# Nanobody replacements against a DUF1344 domain protein

The starting design was a 120-residue nanobody, modelled against the strands and adjoining loops of a DUF1344 domain-containing protein from Phyllobacteriaceae. Every structure and binding verdict here comes from computation rather than experiment.

Target sequence: MKKTLATAAALLALVGSAYAATVAGKIEAIDPATKSITLDDGKIYQLPPEASLTHLKVGAKVNVTVDDKTGTVTSIAKGS

Starting nanobody: QVQLQESGGGLVQPGGSLRLSCAASGSISSNNVMGWYRQTPGNQRELVATITSSGSTNYADSLKGRFTISRENAENTVYLQMNSLKPEDTAIYYCKYQGARGVYRSESYWGQGTQVTVSS

This is the structural model for those sequences.
């Protein structure tokens, strides 16, 4: 495991208070109509309705933190 | 469970156009993403464009707006219109389907690829 730690990134300022799972991947789709993103792991991740997607870019590597109980993204940080 | 059938590849001169099609059949989820990727020998597949079932489109920055992705949801078919083709666009183009299977699961499938060759 690399020593690179996920940091709060300027890409998404949603500061979650709980980490349930962190997934690393490259963004393949951003869907503003559903407030979701799709990573290259093949999964579609739901963001909360108040989240902003305007600073995310397809092709960017990110670390996504997901709430275990809801499956909703709590934070997105720039990945390495 | 999902099958993808690609078509529309071929040989074209620089500056020409091609339209790729990818039809998905089988157990299609209502929440899905379809897209096009391309691969040259010795390199990893690179994303070209994706389109969600809600119609949101995404493009790789490197394409300079020459490609347009669209979809026909009634037929679960996506299209890639490629204009102003250049020799560096020569690649195998693959269709990819990603669909939700419940709250925490998803699935993905790849097509077999269609060759696009841009040569004078």
């Amino acid at each position: 495991m690399k020593k690179t730690l996920a940091t709060a990134a300027a890409l998404l300022a949603l500061v979650g208070s709980a980490y349930a799972a962190t997934v690393a991947g490259k963004i393949e789709a951003i869907d503003p109509a559903t407030k979701s993103i799709t990573l290259d792991d093949g999964k579609i991740y739901q963001l909360p309705p108040e989240a902003s997607l305007t600073h995310l870019k397809v092709g960017a590597k990110v670390n996504v933190t997901v709430d275990d109980k809801t499956g909703t993204v709590t934070s997105i940080a720039k990945g390495s | 469970q999902v099958q993808l059938q690609e078509s529309g590849g071929g040989l074209v001169q620089p500056g020409g156009s091609l339209r790729l099609s990818c039809a998905a059949s089988g157990s299609i989820s209502s929440n899905n993403v379809m897209g096009w990727y391309r691969q040259t020998p010795g390199n990893q597949r690179e994303l070209v464009a994706t389109i969600t079932s809600s119609g949101s489109t995404n493009y790789a920055d490197s394409l300079k707006g020459r490609f347009t992705i669209s979809r026909e949801n009634a037929e679960n078919t996506v299209y890639l219109q490629m204009n102003s083709l250049k020799p560096e666009d020569t690649a195998i183009y693959y269709c990819k389907y990603q669909g939700a299977r419940g709250v925490y699961r998803s699935e993905s499938y790849w097509g077999q690829g269609t060759q696009v060759t841009v040569s004078s």

Numbering is sequential along each chain rather than by an antibody scheme, and residues belong to the nanobody unless marked as the target's.

Y37 and T50 hydrogen-bonded to target E28, which also formed a salt bridge with K96. In CDR2, T52, S54 and S56 hydrogen-bonded to target D31, while N58 lay against target A29 and V58. V33 rested on target A29 and I44, and CDR3 reached target G42 and K43. Each trial modified the best design so far, called the incumbent.

## Trial 1: N58→H, S106→Y

The predicted binding outlook for N58→H with S106→Y was negative. N58 and S106 had hydrogen-bonded to the target backbone at I30 and G42, respectively. The variant had no reliable pose, perhaps because rings fitted poorly so near the backbone.

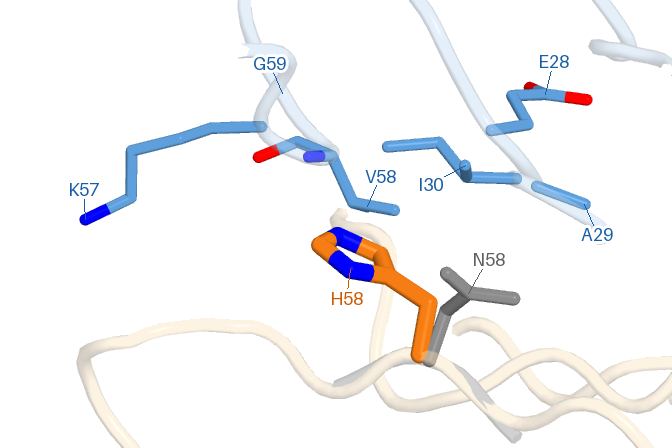
N58→H overlaid on the earlier pose near target A29, I30 and V58, with the old side chain gray, the new one orange and target residues blue. Each close-up shows one of several predicted models, with close polar atoms joined by dashes; only those that persist from model to model count as bonds in the text.

## Trial 2: T52→R, Q98→N, A100→F, S106→W

Carrying T52→R, Q98→N, A100→F and S106→W, the nanobody was predicted to be a weaker binder than the incumbent. Its placement was uncertain. Arginine can pair with aspartate, but may have been too long to replace T52 against target D31.

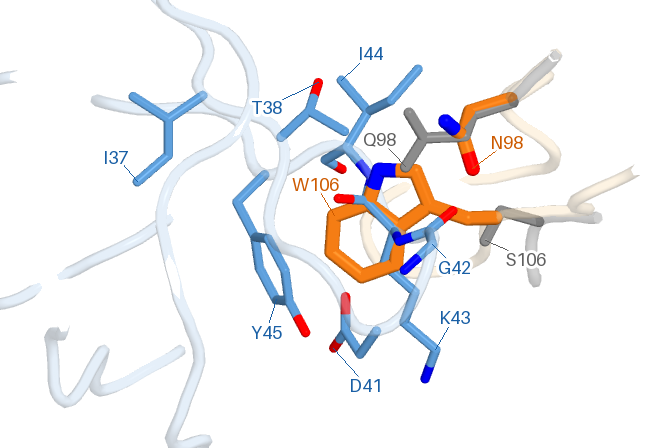
S106→W and Q98→N overlaid near target G42, K43 and I44.

## Trial 3: N31→I, V33→S, T52→R, A100→S

With N31→I, V33→S, T52→R and A100→S introduced, predicted affinity fell. No dependable pose emerged. Serine offered less nonpolar surface than V33 had laid on target A29 and I44, although the recurring R52 was also a suspect.

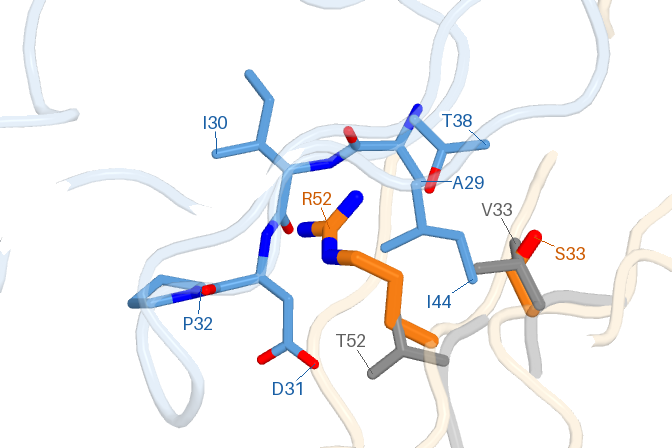
T52→R and V33→S overlaid near target A29, D31 and I44.

## Trial 4: S54→F, S56→V, Y104→F, S106→N

For S54→F, S56→V, Y104→F and S106→N, the computed outlook was negative. The binding geometry was unresolved, but two of the three hydroxyls serving target D31 were gone, plausibly leaving its carboxylate short of partners.

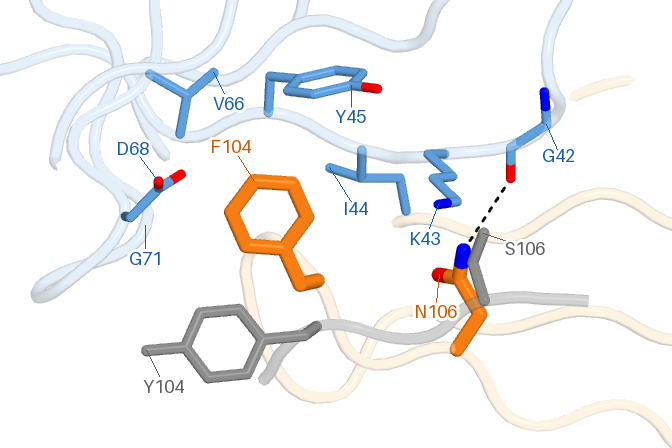
Y104→F and S106→N near target K43, I44 and G71.

## Trial 5: Q98→E, A100→E, Y104→F, E107→D

The variant carrying Q98→E, A100→E, Y104→F and E107→D was predicted to bind more weakly than the incumbent. It could not be placed with confidence. Q98 had touched target G42 and A100 had grazed target I44, neither of which offers a compensating charge for glutamate.

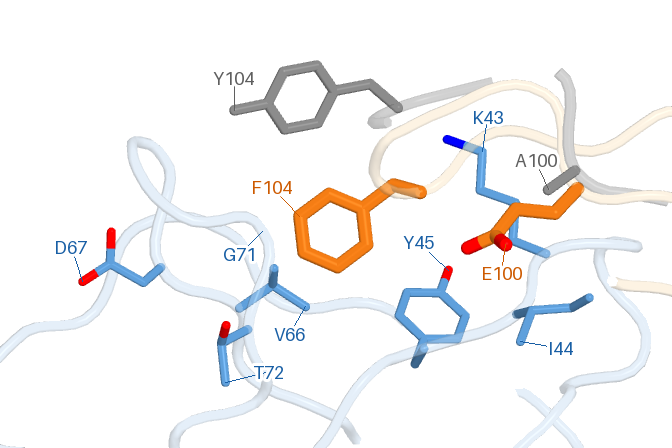
Y104→F and A100→E overlaid near target I44 and G71.

## Trial 6: N31→D, T50→Y

After N31→D and T50→Y, computed affinity dropped. T50 had hydrogen-bonded to the backbone of target E28, and tyrosine would hold its hydroxyl much farther out. Without a trustworthy pose, that explanation remained a guess.

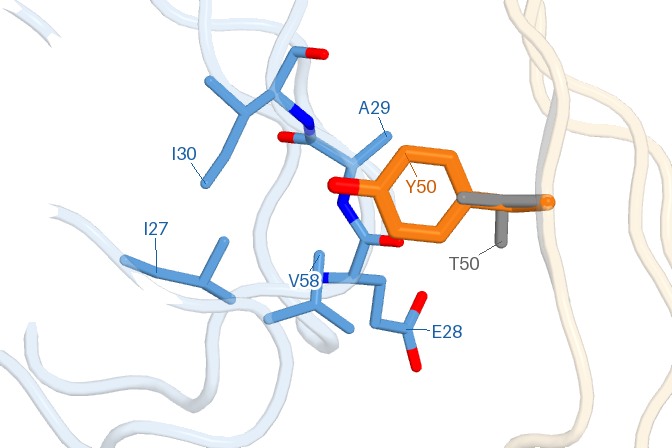
T50→Y overlaid near target E28 and A29.

## Trial 7: N58→Q, Y104→W

N58→Q with Y104→W had a negative predicted binding outlook. Glutamine lengthened the amide that had reached the backbone of target I30, and tryptophan enlarged a ring that only brushed target D68 and G71. No firm pose showed which mattered.

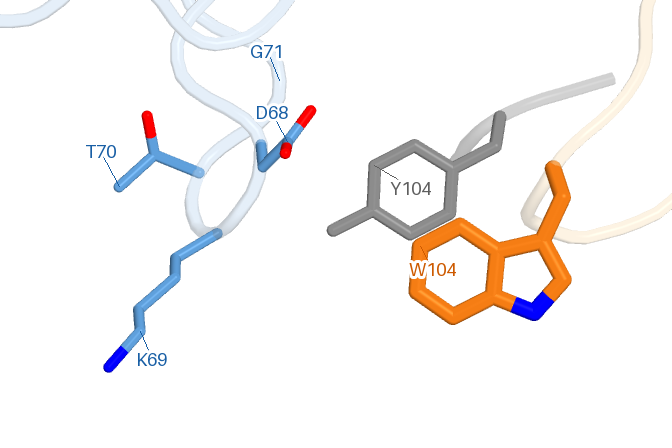
Y104→W overlaid near target D68 and G71.

## Trial 8: N31→H, Y104→K

Carrying N31→H and Y104→K, the nanobody was expected to be a far stronger binder, and it became the incumbent. H31 packed against target I44, which asparagine had only skimmed. K104 made just slight contact with target D68, though their opposite charges may have helped. Neither replacement could be credited alone.

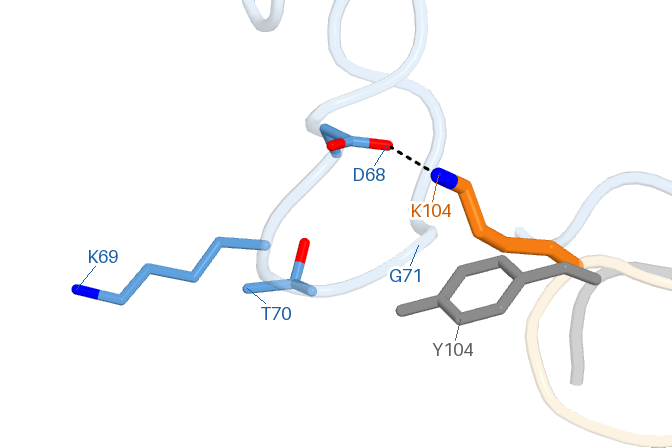
Y104→K beside target D68, K69 and G71.

## Trial 9: K104→Y, E107→Q

With K104→Y and E107→Q introduced, predicted affinity fell sharply. Y104 hydrogen-bonded to the backbone of target K69 and lay on target G71, while Q107 lost a faint touch on target G42. These contacts did not explain the drop, although both replacements removed a charge.

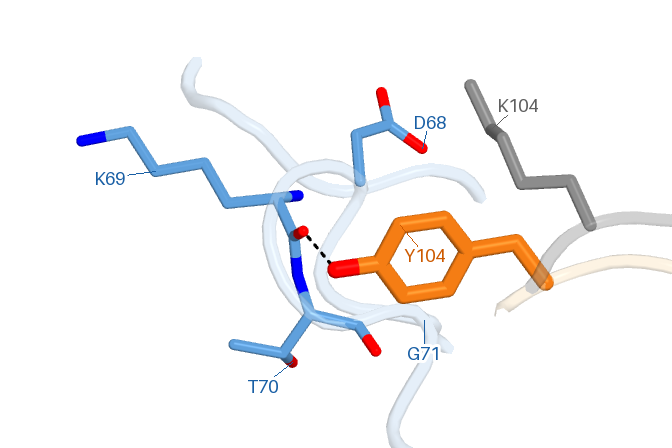
K104→Y beside target D68, K69 and G71.

## Trial 10: V33→L, S54→T

The modelled outlook for V33→L with S54→T was very negative. Both were conservative, yet the complex had no convincing pose. An extra carbon may have crowded either V33's seat on target A29 and I44 or S54's hydrogen bond to target D31.

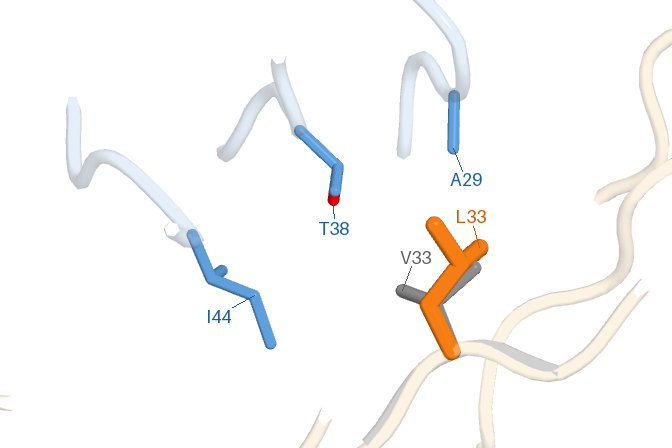
V33→L overlaid near target A29, T38 and I44.

## Trial 11: N32→S, S54→Y, V103→T, S106→D

Carrying N32→S, S54→Y, V103→T and S106→D, the design was predicted to bind far more weakly than the incumbent. Its orientation was uncertain. Tyrosine might not have fitted beside target D31, and threonine made V103's contact point with target G71 more polar.

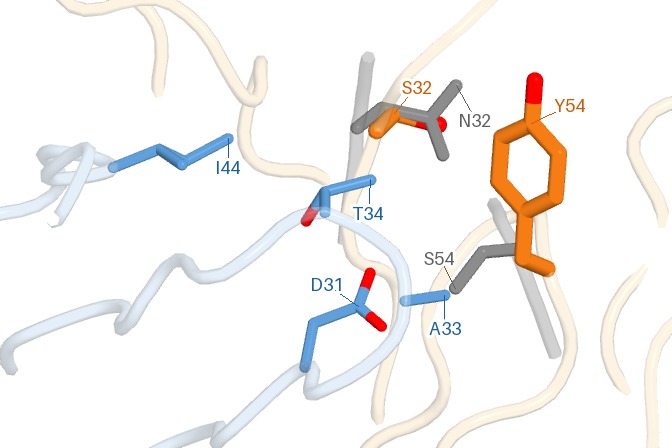
S54→Y and N32→S overlaid near target D31, T34 and I44.

## Trial 12: V33→Y, T50→V, G99→R, V103→A

Once V33→Y, T50→V, G99→R and V103→A were introduced, modelled affinity fell steeply. No pose was credible. Valine lacked T50's hydroxyl for the backbone of target E28, while tyrosine and arginine added bulk near target I44.

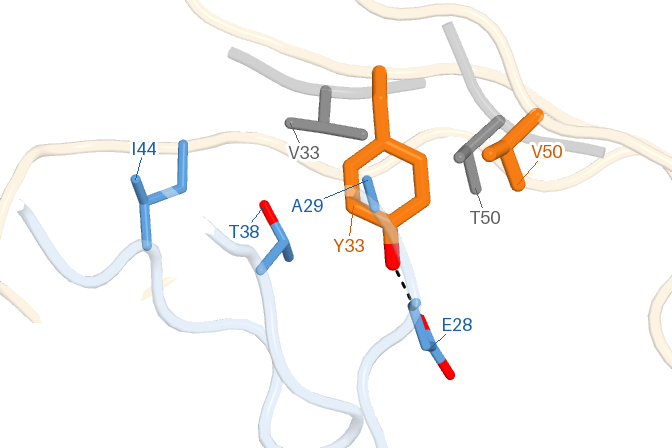
V33→Y and T50→V near target E28, A29 and I44.

## Trial 13: N58→R, Q98→T

The predicted binding outlook for N58→R with Q98→T was positive, and the pair was carried forward. In the incumbent, Q98 had hydrogen-bonded to the backbone of target L39. T98 instead nestled against target T38, G42, K43 and I44, suggesting that a short, branched side chain suited this pocket.

R58 packed on target I30 and V58 but gave up asparagine's backbone hydrogen bond. Nearby, S56 switched its bond from target D31 to the backbone of target I30.

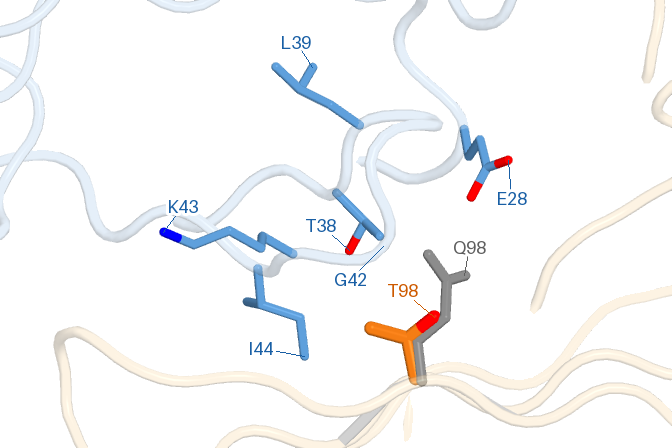
Q98→T among target T38, L39, G42, K43 and I44.

## Trial 14: V103→L, S106→F

Carrying V103→L and S106→F, the nanobody was expected to be a much weaker binder than the incumbent. V103 had rested on target G71, and S106 had lain on target K43 while bonding to the backbone of target I44. The larger residues may have obstructed that approach, but no clear pose confirmed it.

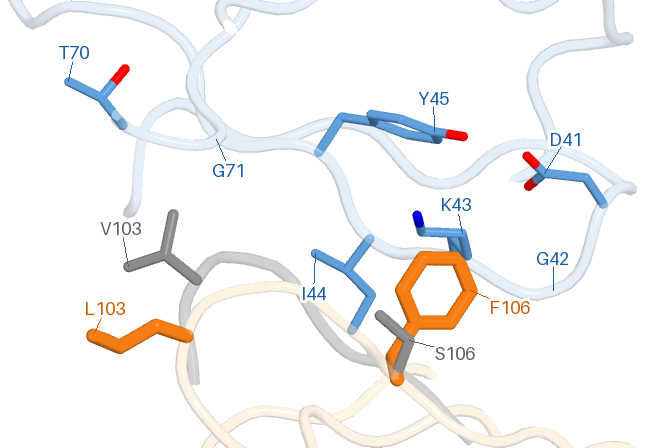
S106→F and V103→L overlaid near target K43, I44 and G71.

## Trial 15: R58→N, T98→V, G102→N, R105→H

With R58→N, T98→V, G102→N and R105→H introduced, predicted affinity rose, giving a new incumbent. N58 regained its bond to the backbone of target I30, S56 returned to target D31, and A100 settled onto target I44. V98 kept threonine's neighbors with a wholly nonpolar side chain, possibly a better match for target I44. Positions 102 and 105 had no persistent target contact before or after, so their contribution was unclear.

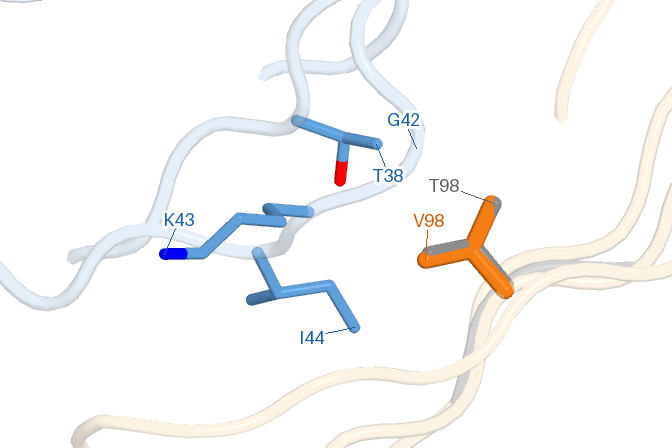
T98→V among target T38, G42, K43 and I44.

## Trial 16: H31→I, V98→Q, A100→G, K104→P

For H31→I, V98→Q, A100→G and K104→P, the computed outlook was strongly negative. In the incumbent, H31 had packed on target T34 and I44 and hydrogen-bonded to target S36. I31 merely grazed target I44, as did G100, and Q98 kept only target G42 from the pocket. Proline lost the bonds K104 had by then formed to the backbone of target D68 and K69. The damage was probably shared among these sites.

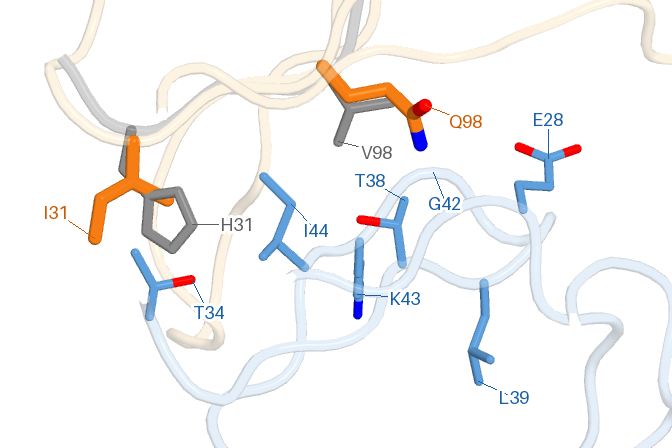
V98→Q and H31→I near target T34, T38, G42 and I44.

## Trial 17: S106→D, S108→Y

Carrying S106→D and S108→Y, the design was predicted to bind more weakly than the incumbent. D106 gained a salt bridge with target K43, and Y108 packed on target G42. However, serine's bond to the backbone of target I44 disappeared, and A100 and K104 lost contacts too. The salt bridge apparently did not repay that disturbance.

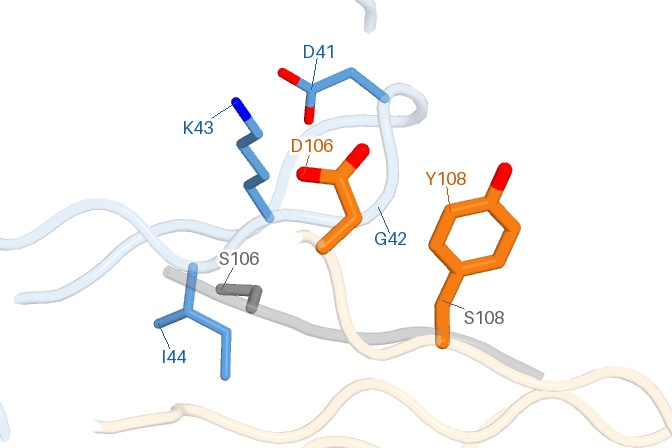
S106→D and S108→Y beside target G42, K43 and I44.

## The final design and what the target favors

The best design came from trial 15, with a confidently modelled interface and far stronger predicted binding than the start. Its net replacements were N31→H, Q98→V, G102→N, Y104→K and R105→H.

Final nanobody: QVQLQESGGGLVQPGGSLRLSCAASGSISSHNVMGWYRQTPGNQRELVATITSSGSTNYADSLKGRFTISRENAENTVYLQMNSLKPEDTAIYYCKYVGARNVKHSESYWGQGTQVTVSS

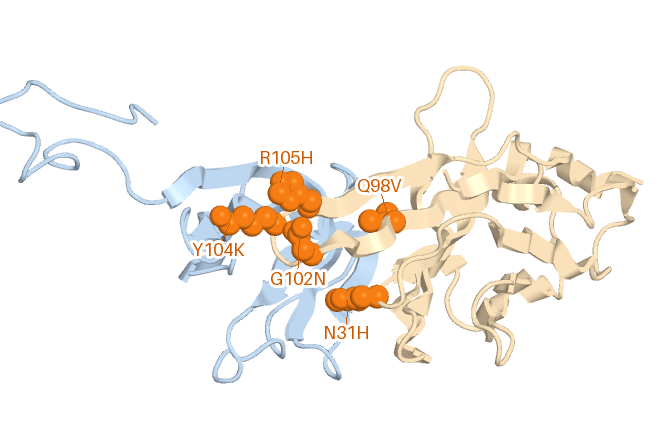
The final complex, with the target pale blue, the nanobody pale orange and side chains differing from the start as orange spheres.

The predictions favored keeping polar partners for the target's two acidic anchors: Y37, T50 and K96 around target E28, and the small hydroxyl residues T52, S54 and S56 around target D31. Asparagine at 58 supplied a backbone bond, although arginine also appeared in an improved design.

Around target I44, they favored compact nonpolar residues at 33 and 100, a short branched residue at 98, and histidine at 31 for both packing and hydrogen bonding. Farther along CDR3, they favored V103 on target G71, K104 at the target's D68–K69 loop, and S106 against the backbone of target I44.

Because replacements always came in groups, the warnings are inferences. The predictions argued against extra bulk at 33, 50, 52, 54 and 106, against removing CDR2's hydroxyls, and against trading the backbone bond at 106 for a salt bridge.